The target is a protein of the TIGR04076 family. Its binding site lies mostly on helices, with neighbouring loops completing a surface of nonpolar and charged side chains.

Target sequence: MPRCKITVLKRTLDQDLIDEYLEDTYRGLGPCECFRDGQEFVIEGHEELAKVPEGFCPWAWADIRKDILTIQVGGDMPGMKRAGTAITGCTDWFRPVIFKLERMEEGEGA

The starting binder, a helical protein of 80 residues: SSMEYAKEKFKAQAQGIEKYIELTGNEELALEIFSDLLASGSSKLATEENVKTLKRIIALVKNESIKKKFQELLDSFLAQ

Here is the predicted structure of the unmutated complex.
Amino acid sequence: MPRCKITVLKRTLDQDLIDEYLEDTYRGLGPCECFRDGQEFVIEGHEELAKVPEGFCPWAWADIRKDILTIQVGGDMPGMKRAGTAITGCTDWFRPVIFKLERMEEGEGA
Amino acid sequence: SSMEYAKEKFKAQAQGIEKYIELTGNEELALEIFSDLLASGSSKLATEENVKTLKRIIALVKNESIKKKFQELLDSFLAQ
Repeated sequence: MPRCKITVLKRTLDQDLIDEYLEDTYRGLGPCECFRDGQEFVIEGHEELAKVPEGFCPWAWADIRKDILTIQVGGDMPGMKRAGTAITGCTDWFRPVIFKLERMEEGEGA
Repeated sequence: SSMEYAKEKFKAQAQGIEKYIELTGNEELALEIFSDLLASGSSKLATEENVKTLKRIIALVKNESIKKKFQELLDSFLAQ
């Protein structure tokens, strides 16, 4: 199976929701600390998706594995301008992390 | 509409699991991803076409213990 590259596109922060709905002790809550903008992970074409990659948030991993699998087997999400590219994210409603998934051709760099 | 987009996305994801089993035979990981998909979705995404795909996935599973777990997840999903 082709490799899939995961890129951290955005670490979002819904400060208006935090301010309105979370207790004051959380007003200093920032973007997700598990990732940095532009961080990349490459999932090998033979790698099983059962293991959380080192440095990857387990919550986010559980949210996006089905999308990685879809891309790796040659599927595409509806409406995407480019085949092999998908946008997905974790379900942290106050600070979602948005990822880009890209199918890599077999034999492309590691 | 946003519902039609969601139905098409679900379709692509379900077809991905079907192809994954065909390509790899890794039924245990496929079960995990099947569970993730059904947990993230709503029974409103269970169009006739999507249910057929979910049933095809189960039909590909050779291990009877694992197949039973797939079926239990599908039954629970459709009962929502």

Binder helix 1 lies against target M1, L69, V73, M77 and P78 and reaches K66 and D67. Helix 2 covers target L49, A50, R65, K66 and L69. Each candidate is made from the running best, initially the starting binder, and compared with it. All structures and outcomes here are computed predictions, untested by experiment.

## Candidate 1: E32L and D36L

With E32L and D36L in helix 2, the binder is predicted to bind far more weakly. Both original acids form salt bridges with target R65, and the variant has no reliable placement on the target. Leucine cannot balance arginine's charge, which probably explains the loss. The starting binder stays.

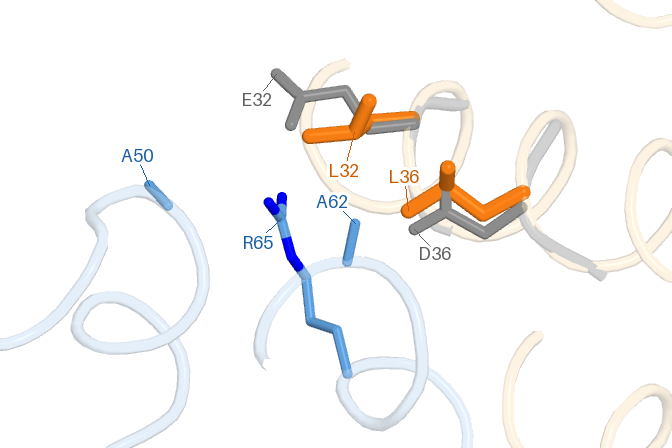
Binder changes E32L and D36L beside target A50, A62 and R65, with old side chains gray, new ones orange and target residues blue. The close-ups each come from a single predicted structure, whose polar contacts are dashed; some don't hold up in repeat predictions, and the text doesn't count them.

## Candidate 2: M3L and D36E

M3L and D36E give a design predicted to bind far more tightly. Position 3, in helix 1, has no lasting target contact with either side chain. Glutamate 36 keeps the salt bridge to target R65 and also rests against target A62, while binder Y20 gains a hydrogen bond to target H46. Glutamate's extra methylene plausibly gives a better reach, although neither change is tested alone. Both enter the running best.

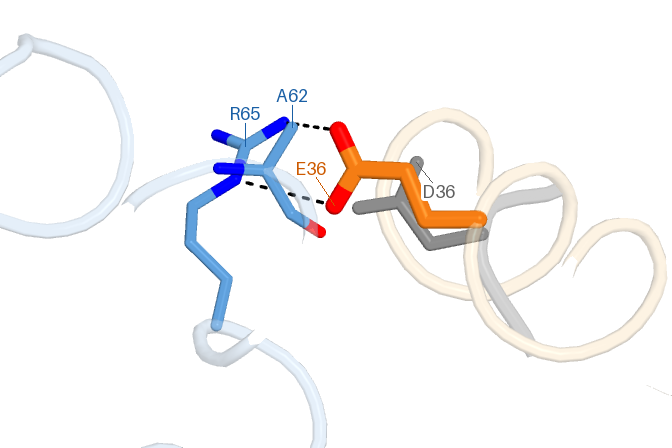
Binder change D36E with target A62 and R65.

## Candidate 3: I21L and S76E

After I21L in helix 1 and S76E in helix 4, predicted binding is about the same. Neither position steadily touches the target before or after, which fits the neutral result. Neither change is kept.

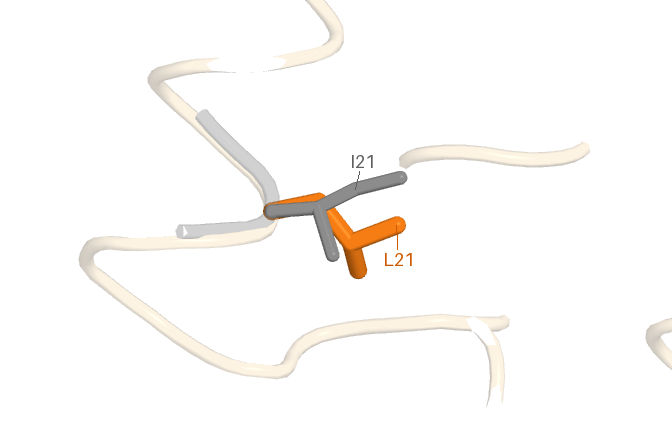
Binder change I21L, with no target residue near enough to draw.

## Candidate 4: K19M and L37K

The candidate carrying K19M and L37K is predicted to bind far worse and is dropped. In the running best, K19 in helix 1 touches target V73 and hydrogen bonds to its backbone, while L37 in helix 2 lies against target K66. The variant's binding geometry is uncertain, but methionine's side chain cannot donate that bond, and a lysine beside target K66 may be repelled.

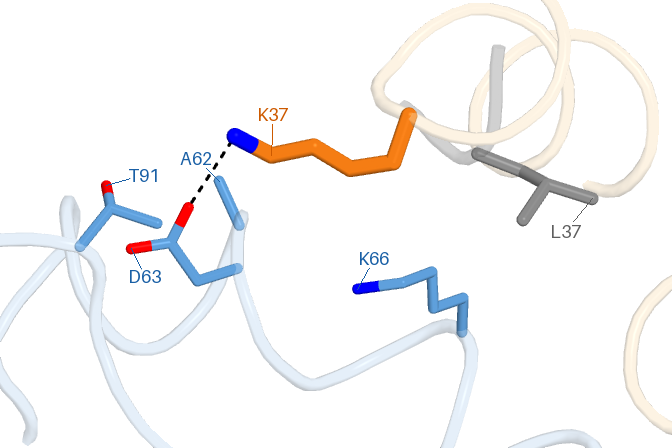
Binder change L37K near target A62, D63, K66 and T91.

## Candidate 5: Y5F and L29Y

Combining Y5F and L29Y yields a binder predicted to bind more weakly. In helix 1, F5 still touches target P78 but lacks the hydroxyl that bonds to its backbone. In helix 2, Y29 retains leucine's contacts with target L49 and A50 and adds hydrogen bonds to target R65 and the L49 backbone.

Meanwhile, binder Y20 gains target L49 but loses target M1 and its bond to H46, and binder Q13 leaves target M77. The new bonds apparently do not repay these losses, and the running best stands.

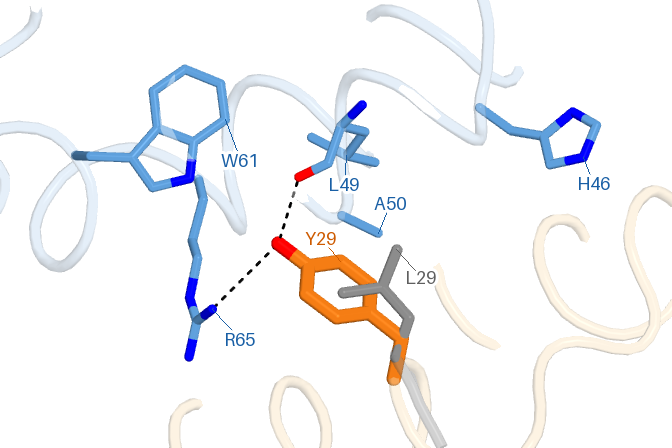
Binder change L29Y among target H46, L49, A50, W61 and R65.

## Candidate 6: Q13W and I33Q

With Q13W and I33Q, the design is predicted to bind far worse. W13, in helix 1, preserves glutamine's contacts with target K66 and M77 and a hydrogen bond to D67. In helix 2, however, Q33 only grazes target R65, K66 and L69, where isoleucine fits closely.

Binder A12 gains target M77, but binder Y5 and Y20 lose their hydrogen bonds and L37 parts from target K66. A polar residue may suit position 33 poorly, or tryptophan's bulk may displace its neighbours. Both changes are discarded.

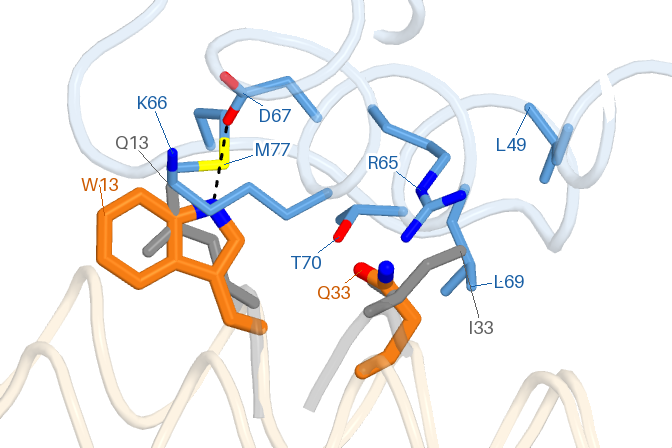
Binder changes Q13W and I33Q with target R65, K66, D67, L69 and M77.

## Candidate 7: K9R and K19R

K9R and K19R, both in helix 1, leave predicted binding essentially unchanged. R9 keeps lysine's contacts with target M77 and P78, adding a salt bridge to target D67 and a hydrogen bond to the backbone of target I87. R19 stays against target V73 but loses the backbone bond. Gains and losses may cancel, or these polar links may be worth little in competition with water. Neither change is adopted.

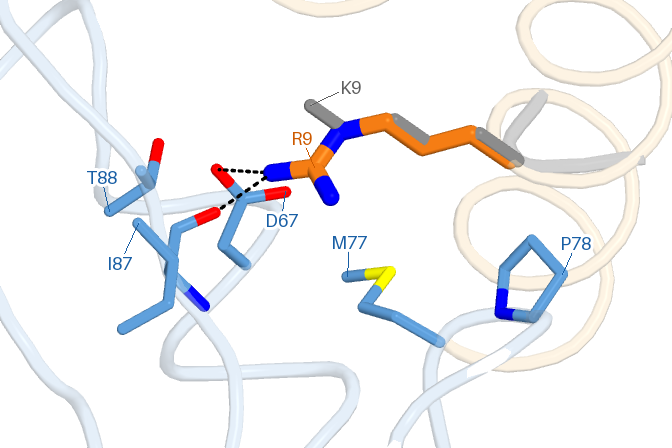
Binder change K9R near target D67, M77, P78 and I87.

## Candidate 8: G16N and S40Q

A binder bearing G16N and S40Q is predicted to bind much more weakly and is set aside. G16 in helix 1 only brushes target L69, T70 and V73, as S40 in helix 2 does target K66. No dependable complex emerges with the larger residues. One possibility is that glycine lets the helix approach closely, leaving no room for asparagine.

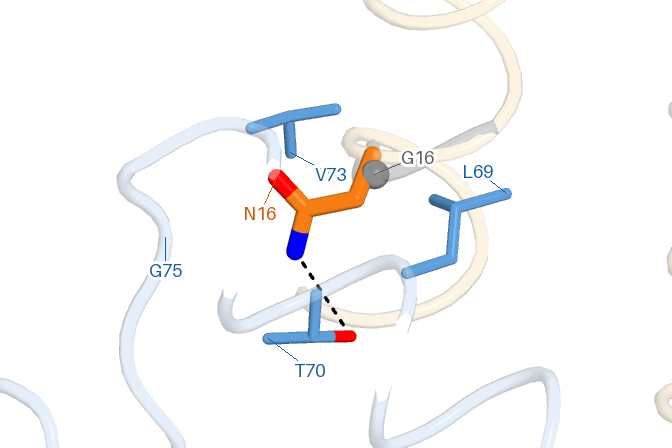
Binder change G16N facing target L69, T70, V73 and G75.

## Candidate 9: Q13S and E36K

Q13S with E36K produces a candidate predicted to bind far worse. Its position on the target is unresolved, so the explanation rests on the old contacts. Lysine puts a positive charge where E36 pairs with target R65, and serine may be too short to reach target K66, D67 and M77 as Q13 does. The running best is retained.

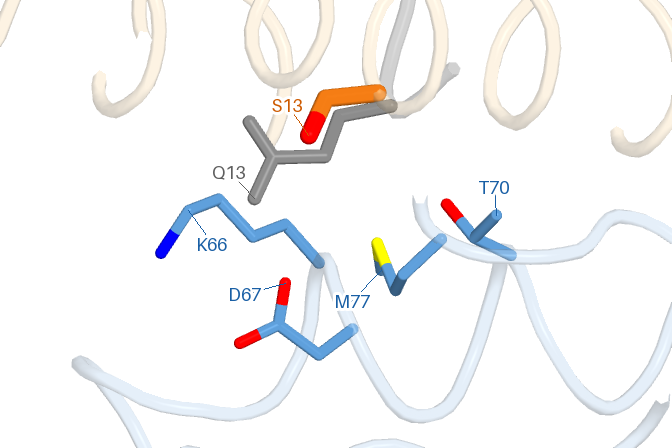
Binder change Q13S with target K66, D67, T70 and M77.

## Candidate 10: Q13D and E32G

When Q13D joins E32G, the binder is predicted to bind far more weakly. D13 forms a salt bridge with target K66 and a hydrogen bond to T70, but it loses target M77 and sets a negative charge beside target D67, glutamine's former partner. Binder K9 now pairs with that aspartate while nearing the like charge of target K66. G32 gives up the salt bridge to target R65. Repulsion and the missing bridge could both contribute, and neither change is kept.

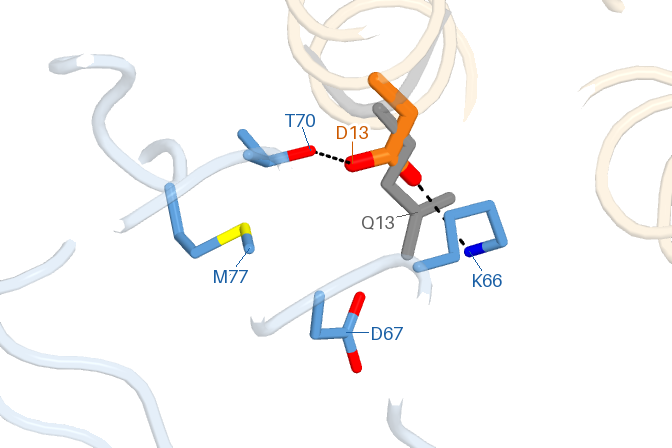
Binder change Q13D with target K66, D67, T70 and M77.

## Candidate 11: K9E and Y20F

With K9E and Y20F in helix 1, the design is predicted to bind better. E9 holds on to target P78 but no longer touches M77. F20 loses tyrosine's hydrogen bond to target H46 yet still nestles among target M1, H46, L69 and V73, and binder I17 comes into contact with target L69. This largely nonpolar patch may prefer a ring without a hydroxyl, though the charge reversal at position 9 could also matter. Both changes pass into the running best.

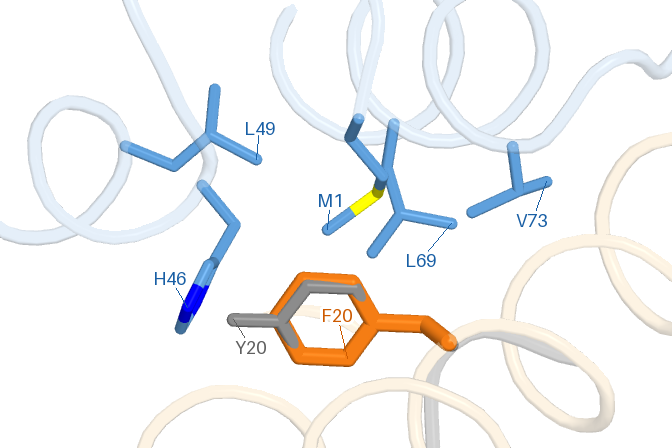
Binder change Y20F among target M1, H46, L49, L69 and V73.

## Candidate 12: I17K and L23F

The helix 1 changes I17K and L23F give a binder predicted to bind far worse, and are dropped. Beforehand, I17 meets target L69, and L23 meets target M1 and V73. Afterwards, no arrangement is trustworthy. Lysine may bring charge into a nonpolar contact, and phenylalanine may crowd the space that leucine fills.

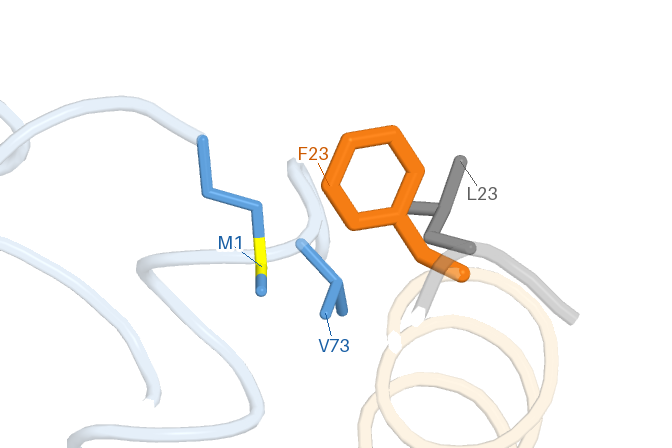
Binder change L23F, overlaid on the earlier design's pose, beside target M1 and V73.

## Candidate 13: A12K and E36Q

Given A12K and E36Q, the binder is predicted to bind much more weakly. It cannot be placed with confidence. A12 in helix 1 only skims target T70, D76 and M77, and lysine may not fit there. Glutamine has roughly the shape of E36 but lacks the charge for its salt bridge with target R65. The running best stays.

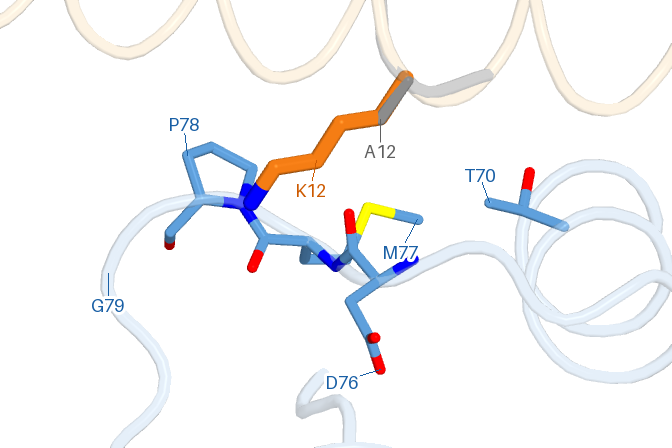
Binder change A12K, overlaid on the earlier design's pose, near target T70, D76, M77 and P78.

## Candidate 14: Q13W and E36Q

Pairing Q13W with E36Q makes a design predicted to bind far worse. W13 keeps glutamine's partners, while Q36 leaves target A62 and trades the salt bridge with target R65 for a hydrogen bond. Binder E9 gains target M77, but binder I17, F20 and L37 lose target L69, M1 and K66, respectively. The L37 contact disappears in both tryptophan candidates, suggesting that bulk disturbs the fit, although the lost charge may matter as much. Neither change is retained.

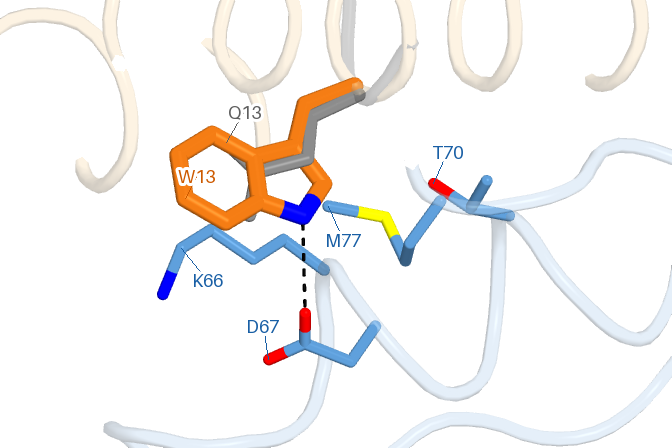
Binder change Q13W with target K66, D67, T70 and M77.

## Candidate 15: L29F and I33Q

The candidate with L29F and I33Q in helix 2 is predicted to bind far more weakly and is discarded. L29 ordinarily covers target L49 and A50, and I33 lies along target R65, K66 and L69. The new contacts cannot be read reliably. Both I33Q candidates fare badly, hinting that position 33 needs a nonpolar side chain, but each carries another change.

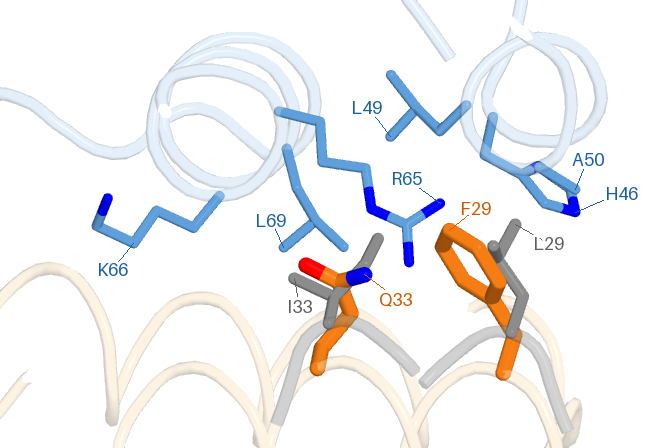
Binder changes L29F and I33Q with target L49, A50, R65, K66 and L69.

## Candidate 16: L23K and E36D

After L23K and E36D, the binder is predicted to bind far worse. K23 exchanges leucine's nonpolar contacts with target M1 and V73 for a hydrogen bond to the V73 backbone. D36 still pairs with target R65 but misses A62, and binder I17 loses target L69. Lost packing is the likely cost, and neither change is kept.

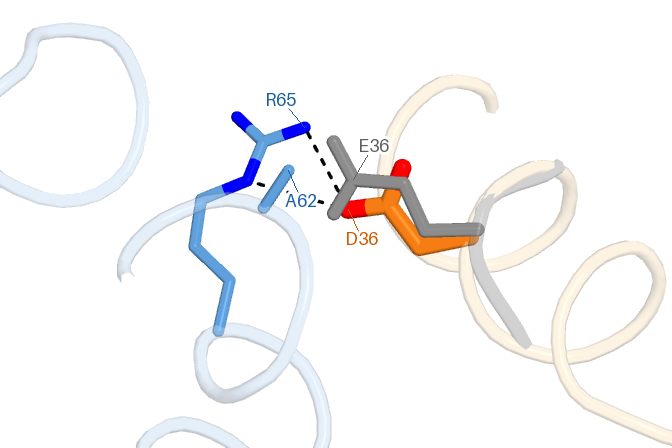
Binder change E36D with target A62 and R65.

## The resulting design

The overall best is candidate 11, which carries M3L, K9E, Y20F and D36E. Its interface is confidently modelled, and it is predicted to bind far more tightly than the starting binder.

Final sequence: SSLEYAKEEFKAQAQGIEKFIELTGNEELALEIFSELLASGSSKLATEENVKTLKRIIALVKNESIKKKFQELLDSFLAQ

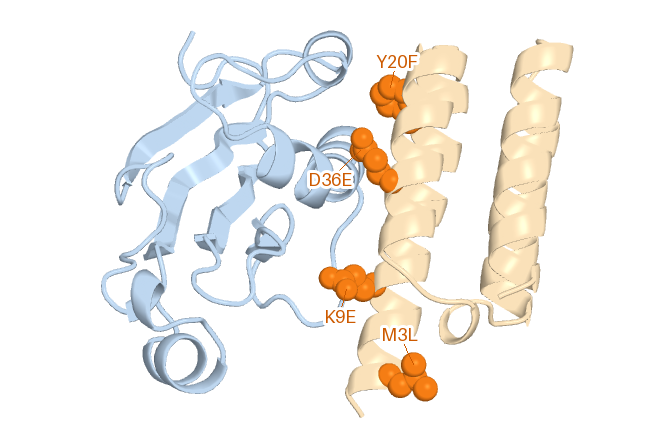
The whole final complex, with the target pale blue, the binder pale orange and side chains that differ from the start as orange spheres.

## What this target wants

Because the changes come in pairs, preferences at single positions are inferences. On binder helix 2, the predictions favor acids at 32 and 36 around target R65, with glutamate at 36 also reaching target A62. Aliphatic side chains at binder 29, 33 and 37 supply the packing beside them.

On binder helix 1, they favor nonpolar I17, F20 and L23 against the patch formed by target M1, H46, L69 and V73. Glutamine at 13 suits target D67, and tyrosine at 5 bonds to the backbone of target P78. Small residues appear preferable at binder 12 and 16, whereas position 9 accepts either charge.

The predictions disfavor removing the acids beside target R65, placing like charges next to target R65, K66 or D67, adding bulk where helix 1 approaches closely, and trading nonpolar packing for extra hydrogen bonds.